Designing a Minibinder for a NepR Domain Protein

A surface that mixes charged side chains with hydrophobic ones poses a chemical problem. Covering nonpolar groups is generally favorable, but covering a charge strips away its water, a cost that a well-placed partner must repay. The target here, an anti-sigma factor NepR domain-containing protein from Sphingomonadaceae, presents such a surface, with acidic and nonpolar residues side by side on its helices and loops.

Target sequence: MMQFDIEAVRAQVRAMDYVRGTPDEVEQWRQDDAESRANLAIEDMALAPNEAELFDMLLEEAVPPALVSKIVQGLVQNGPAEPPA

The starting design is a helical minibinder of 92 residues: SPEELAAAVAFLAGVVRSNKLEVRKLLLKHGSRFTPEELAAFHARLDELVEQYGEIVARNESGEIGDEEAIEELSEVSEDYRELIRRMKAAD

All structures and binding effects described here are predicted by computation, and none is measured in a laboratory. Each mutant is made from the baseline, meaning the best design so far, and is compared with it.

Mutant 1. R17H/K25W replaces two basic residues on the binder's first helix. Arg17 forms a salt bridge with the target's Asp32. Lys25 pairs with the target's Asp33, hydrogen-bonds to its Ser36 and lies against its Arg37, Leu40, Leu47 and Phe55. Against the baseline, R17H/K25W is predicted to leave a far poorer binder, and it is dropped. The mutant cannot be placed reliably on the target. Lost charge pairing and the bulk of tryptophan are both plausible causes, but their effects cannot be separated.

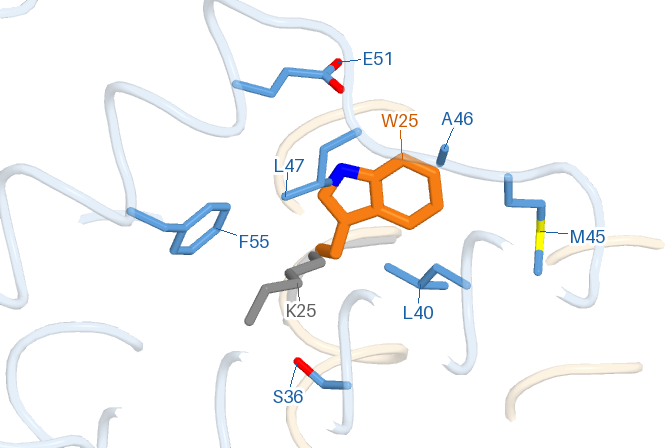
K25W, laid onto the earlier design's pose, is shown near the target's Ser36, Leu40, Leu47 and Phe55, with the old side chain gray, the new one orange and target residues blue. Only one of the repeated predictions is pictured each time, with dashes for its possible hydrogen bonds; some don't hold up in repeat predictions, and the text doesn't count them.

Mutant 2. L27K puts a charge on the first helix, where Leu27 only grazes the target's Val72 and Val76. After L27K, the predicted affinity for the target is lower, so the baseline stays. No dependable model of the complex emerges. One possibility is that a charged amine is poorly accommodated beside valines, which offer nothing in exchange for its water.

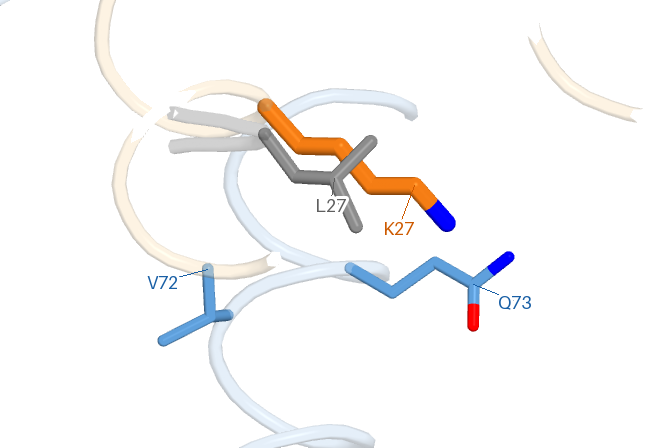
L27K is shown with the target's Val72 and Gln73.

Mutant 3. H43T changes a residue on the binder's second helix, where His43 rests against the target's Gln73. In the H43T mutant, the binder's computed hold on the target is stronger, and this becomes the baseline. Threonine makes only faint contact with that glutamine, so added contact does not explain the gain. A smaller polar side chain may simply be easier to fit here.

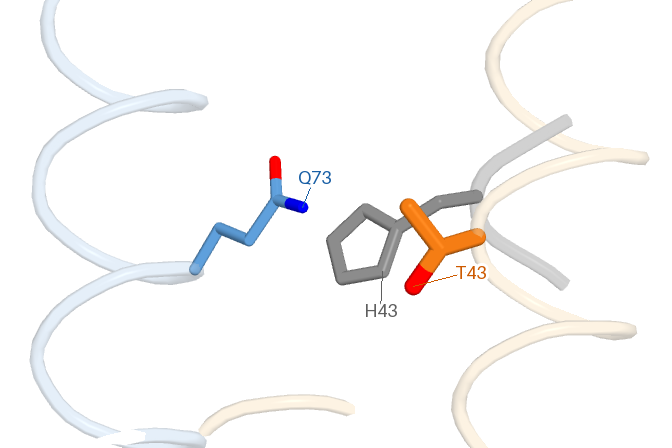
H43T is shown beside the target's Gln73.

Mutant 4. L21Y/K29L alters two positions on the first helix. Leu21 lies against the target's Asp32 and Asp33, while Lys29 touches the target's Met45, forms a salt bridge with its Glu51 and hydrogen-bonds to the backbone of its Ala46. Of the two designs, the better predicted binder is the baseline, by a wide margin. The tyrosine meets the target's Asp32 and Pro65, and the new leucine retains only the contact with the target's Met45. Losing the lysine's polar bonds is a likely cost, although the tyrosine may share the blame.

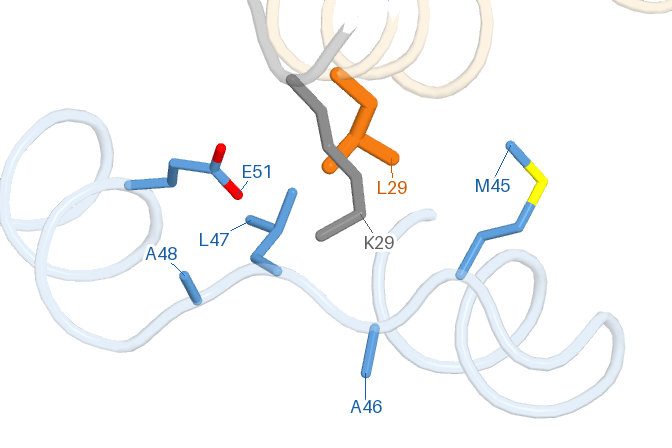
K29L is shown with the target's Met45, Ala46, Leu47 and Glu51.

Mutant 5. H30Y replaces a first-helix histidine that has no persistent contact with the target. The prediction is that H30Y renders the binder more potent at binding, and it is carried forward. Tyr30 brushes the target's Met45, and the binder's Lys89 gains a hydrogen bond to the backbone of the target's Glu43. The larger ring may help cover the methionine at the edge of the interface.

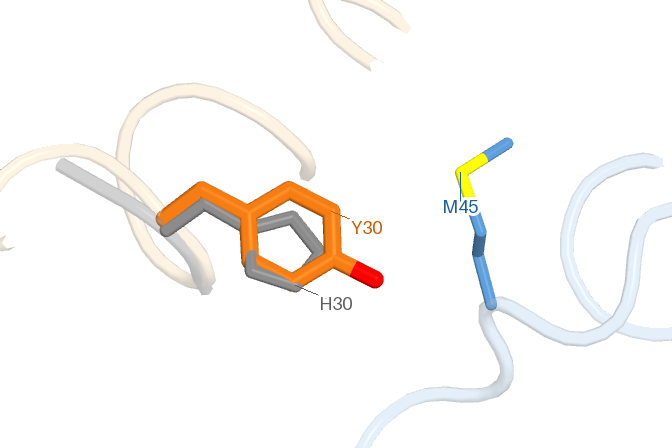
H30Y is shown beside the target's Met45.

Mutant 6. I85W enlarges a residue on the third helix, where Ile85 just reaches the target's Met45. The predicted consequence for complex formation is a large loss, and the isoleucine stays. Trp85 presses against the target's Leu40 and Met45, but the binder's Glu22 loses contact with that leucine, its Lys29 sits less closely against the target's Glu51, and its Lys89 gives up the backbone hydrogen bond. The indole seems to make its own contacts at its neighbors' expense.

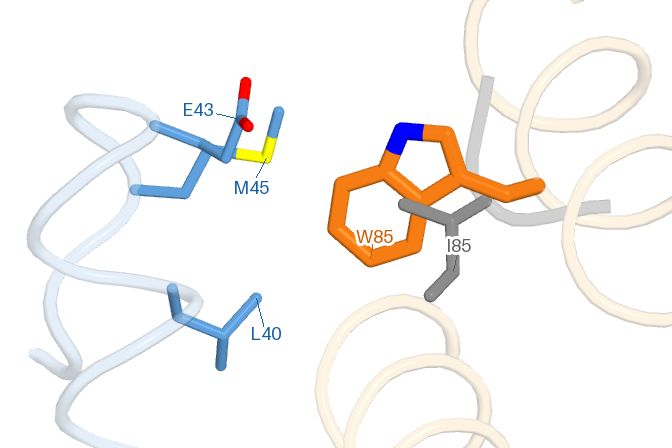
I85W is shown with the target's Leu40, Glu43 and Met45.

Mutant 7. Y30R exchanges the tyrosine that brushes the target's Met45 for arginine. Against the baseline, Y30R is predicted to give a poorer binder, so tyrosine is retained. Arginine also skims the methionine, while the binder's Glu22 loses its contacts with the target's Ser36 and Asn39. A charged group is probably a less suitable neighbor for methionine than an aromatic ring, though the more distant changes may also matter.

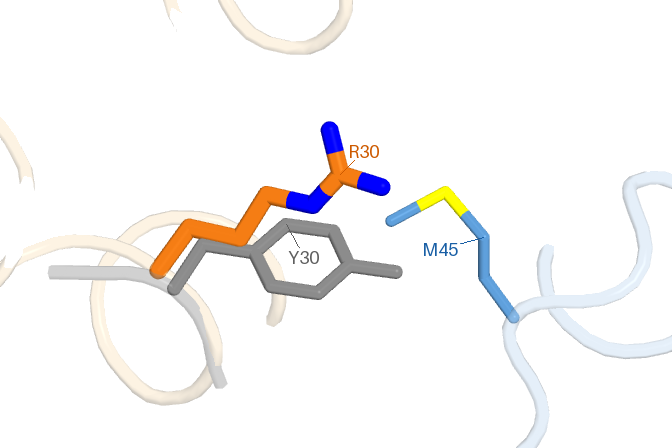
Y30R is shown beside the target's Met45.

Mutant 8. K25R keeps the positive charge of the lysine that bonds to the target's Asp33 and Ser36 and lies among its Arg37, Leu40, Leu47 and Phe55. After K25R, the computed affinity is far lower, and the baseline stands. There is no trustworthy bound structure to inspect. The broad guanidinium group may not fit a space that accepts slender lysine, particularly next to the target's own arginine. Conserving charge does not conserve shape.

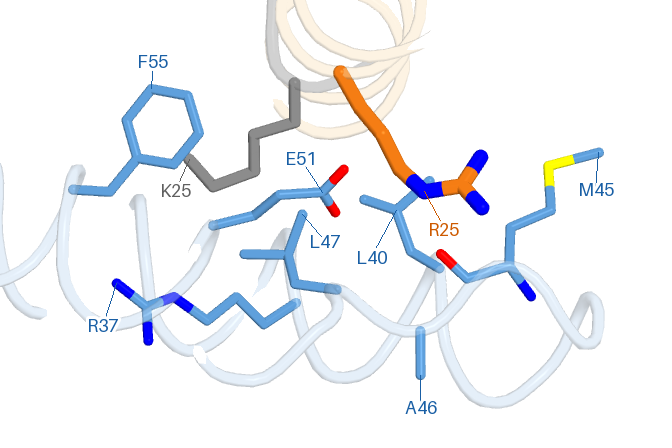
K25R is shown among the target's Arg37, Leu40, Leu47 and Phe55.

Mutant 9. R24L removes a first-helix arginine that hydrogen-bonds to the target's Ser69 and to the backbone of its Pro65. In the R24L mutant, the modelled hold on the target is much stronger, making this the new baseline. Leu24 settles against the target's Ser69 and Val72, and the binder's Lys20 takes over hydrogen bonding to the serine. This largely nonpolar patch probably suits leucine because the arginine's hydrogen bonds do not repay the cost of partly burying its charge.

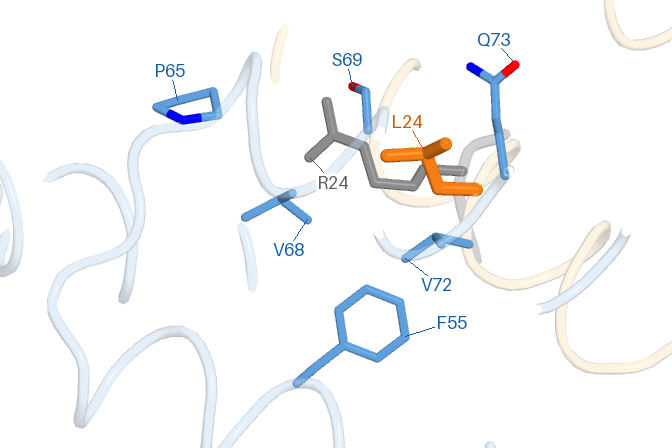
R24L is shown with the target's Phe55, Pro65, Val68, Ser69 and Val72.

Mutant 10. L26A/K89R shortens Leu26, which contacts the target's Leu40 and Met45 from the first helix, and replaces Lys89, which pairs with the target's Glu43 from the third. Of the baseline and this mutant, neither is predicted to be clearly the better binder, so the baseline remains. Ala26 scarcely reaches the methionine, while Arg89 keeps the salt bridge but lacks the lysine's backbone hydrogen bond. Both replacements may be tolerated, or their effects may cancel.

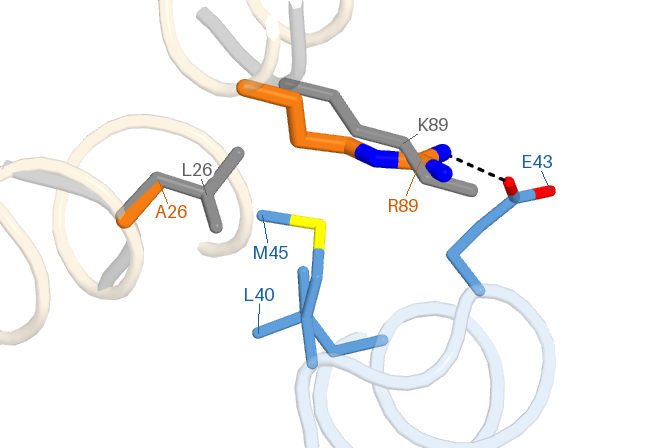
L26A and K89R are shown with the target's Leu40, Glu43 and Met45.

Mutant 11. L26P changes the same leucine, next to the target's Leu40 and Met45, on its own. L26P is expected to render the binder less potent at binding, and it is set aside. Proline still touches both residues, but the binder's Lys29 loses its contact with the target's Met45 and its hydrogen bond to the target's Ala46. Proline has no backbone amide hydrogen, so it probably distorts the helix that positions this lysine.

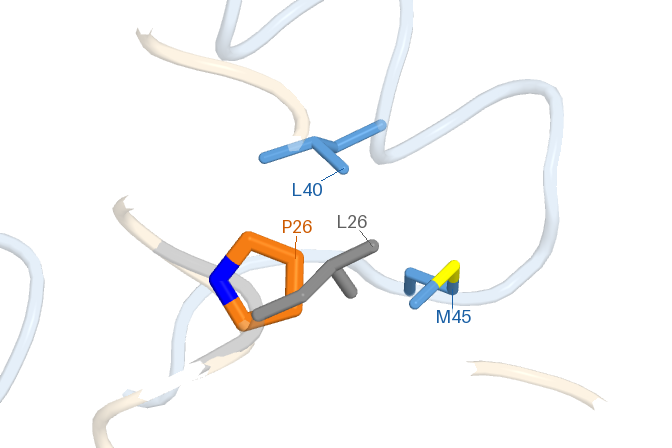
L26P is shown with the target's Leu40 and Met45.

Mutant 12. K20L/D92I makes two charged positions nonpolar. Lys20, on the first helix, hydrogen-bonds to the target's Ser69, and Asp92, at the binder's C terminus, has no lasting contact. The computed consequence for complex formation is a gain, and both replacements enter the baseline. Leu20 lies against the target's Pro65, Ile92 lightly meets the target's Met45, and the binder's Leu24 now also reaches the target's Phe55 and Val68. A more continuous hydrophobic patch is a reasonable explanation, but neither replacement can be credited alone.

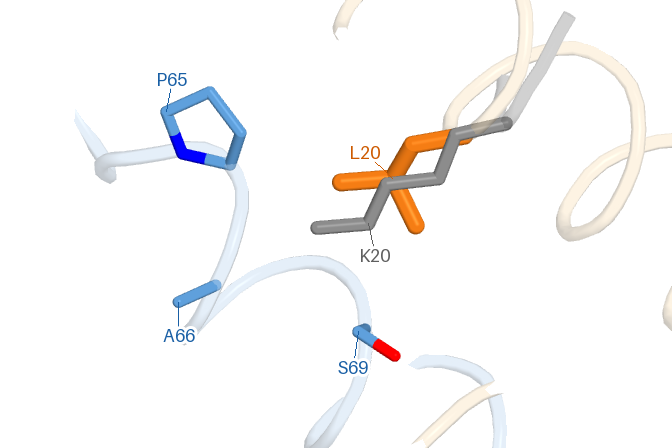
K20L is shown with the target's Pro65, Ala66 and Ser69.

Mutant 13. K25M removes the amine through which Lys25 bonds to the target's Asp33 and Ser36. Against the baseline, K25M is predicted to leave binding about unchanged, and lysine is kept. Methionine loses those bonds yet still nestles among the target's Ser36, Arg37, Leu40, Leu47 and Phe55. Relief from repulsion by that arginine may offset the lost salt bridge. Taken with the tryptophan and arginine mutants, this suggests that a slim, flexible chain matters more here than charge.

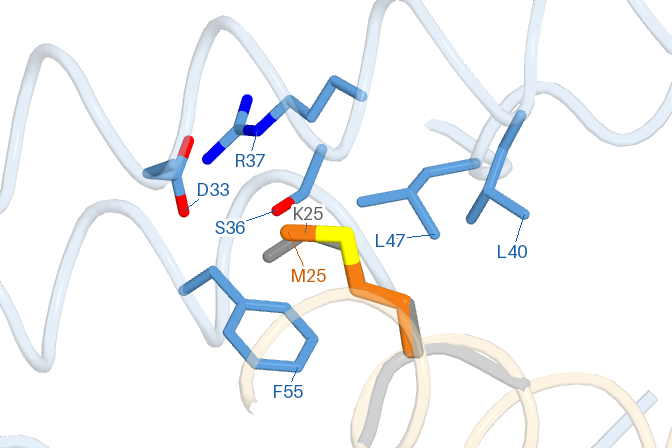
K25M is shown among the target's Asp33, Ser36, Arg37, Leu40, Leu47 and Phe55.

Mutant 14. Y30M replaces the tyrosine, which in the current baseline rests against the target's Met45. After Y30M, the predicted affinity is about the same, and the baseline is unaltered. The new side chain touches that methionine only lightly. Since arginine fares worse than tyrosine while methionine matches it, the position appears to favor an uncharged, fairly hydrophobic group without requiring a ring.

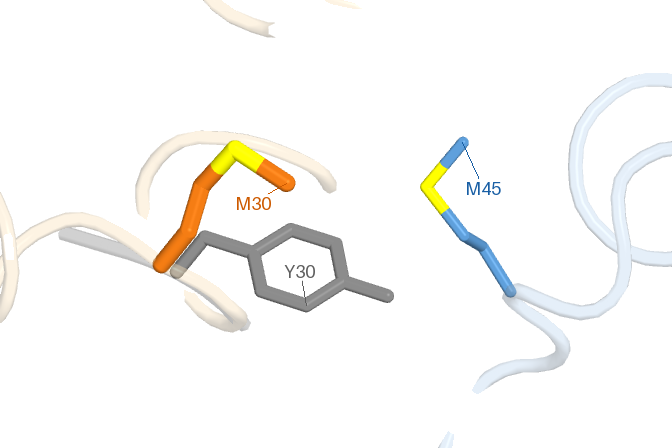
Y30M is shown beside the target's Met45.

Mutant 15. L28W enlarges a first-helix leucine that sits against the target's Phe4, Glu51, Leu54 and Phe55. In the L28W mutant, the computed hold on the target is essentially unchanged, so leucine stays. Tryptophan keeps those partners, adds the target's Met1, Leu75 and Val76, and hydrogen-bonds to the backbone of its Glu51. There seems to be room for a large ring, but the contacts do not explain why it brings no benefit.

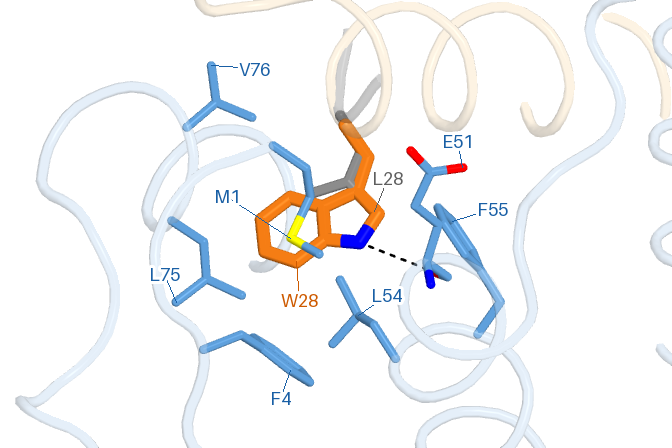
L28W is shown with the target's Met1, Phe4, Glu51, Leu54, Phe55, Leu75 and Val76.

Mutant 16. L46R introduces a charge on the second helix, where Leu46 leans on the target's Gln73. Between the baseline and L46R, the predictions find no clearly better binder, and the replacement is not adopted. Arg46 hydrogen-bonds to the target's Ser69 and Gln73, while the binder's Asp47 loses its own bond to that glutamine. The new interactions may merely substitute for old ones.

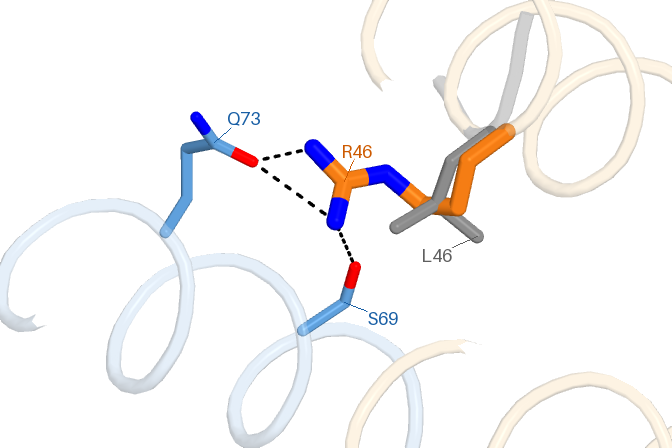
L46R is shown with the target's Ser69 and Gln73.

Mutant 17. L46N puts a short, neutral amide in place of the same leucine beside the target's Gln73. L46N is expected to leave the binder about equally potent at binding, and the baseline stays. Like arginine, asparagine hydrogen-bonds to the target's Ser69 and Gln73. Such bonds are probably worth little more than those the same groups make with water.

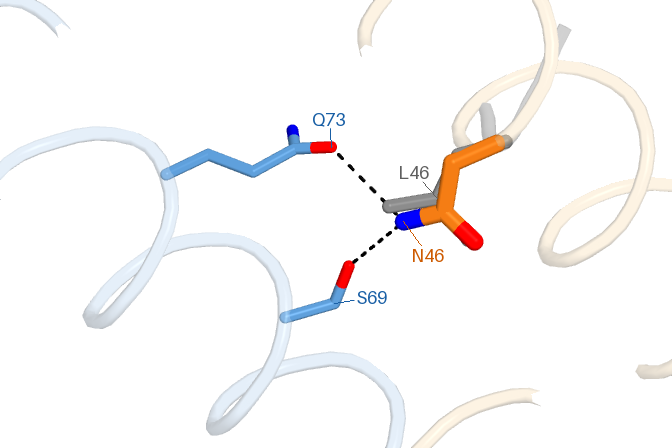
L46N is shown with the target's Ser69 and Gln73.

Mutant 18. L27F places an aromatic ring where Leu27 now makes glancing contact with the target's Gln73 and Val76. The predicted consequence for complex formation is no real difference, and leucine is retained. Phe27 only skims the target's Val72 and Val76. Together with the lysine mutant, this suggests that nonpolar character is useful here and extra size is not.

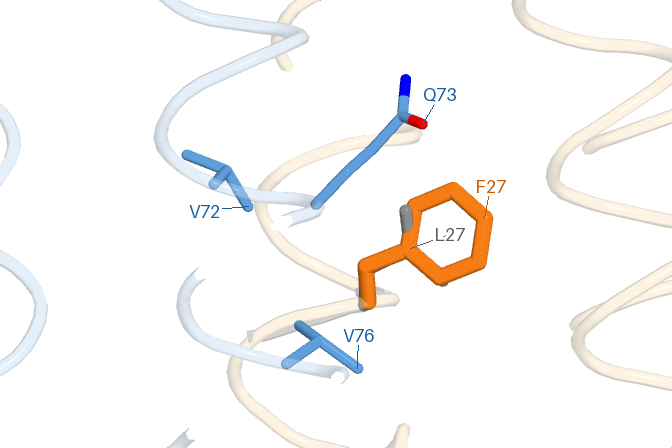
L27F is shown with the target's Val72, Gln73 and Val76.

The best design overall is mutant 12, which carries K20L/R24L/H30Y/H43T/D92I. It is predicted to bind far better than the starting design, and its interface is modelled with confidence.

Final sequence: SPEELAAAVAFLAGVVRSNLLEVLKLLLKYGSRFTPEELAAFTARLDELVEQYGEIVARNESGEIGDEEAIEELSEVSEDYRELIRRMKAAI

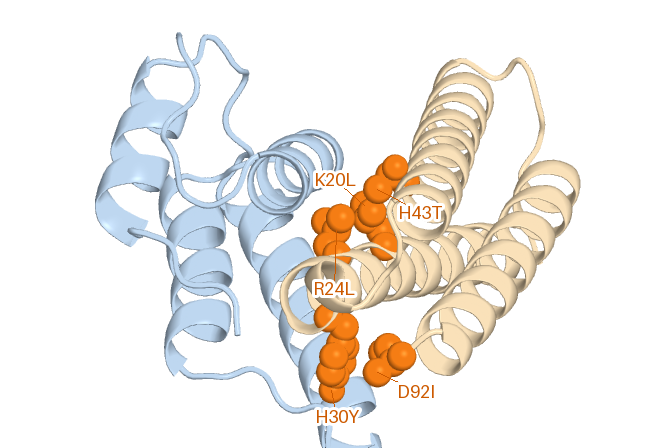
The whole final complex is shown with the target pale blue, the binder pale orange and the side chains that differ from the start as orange spheres.

The predictions favor a binder whose first helix carries most of the interface and meets the target's nonpolar patches with nonpolar side chains. Leucine at binder position 24, facing the target's Phe55, Val68 and Val72, has the clearest support. Leucine at position 20 extends that surface, although it is tested only together with isoleucine at 92. Binder position 28 accepts leucine or tryptophan, position 27 leucine or phenylalanine, and position 30 tyrosine or methionine. On the second helix, threonine is preferred to histidine at 43, while 46 tolerates quite different chemistries.

The favored design also keeps salt bridges from the binder's Arg17, Lys29 and Lys89 to the target's Asp32, Glu51 and Glu43, respectively, though no mutant isolates their value. Binder position 25 calls for a slender chain, either lysine or methionine. The predictions argue against arginine at binder positions 24, 25 and 30, lysine at 27, proline at 26 and tryptophan at 85, and against the pairs R17H/K25W and L21Y/K29L. They favor side chains that match the local shape and polarity, and give little reward for extra contacts alone.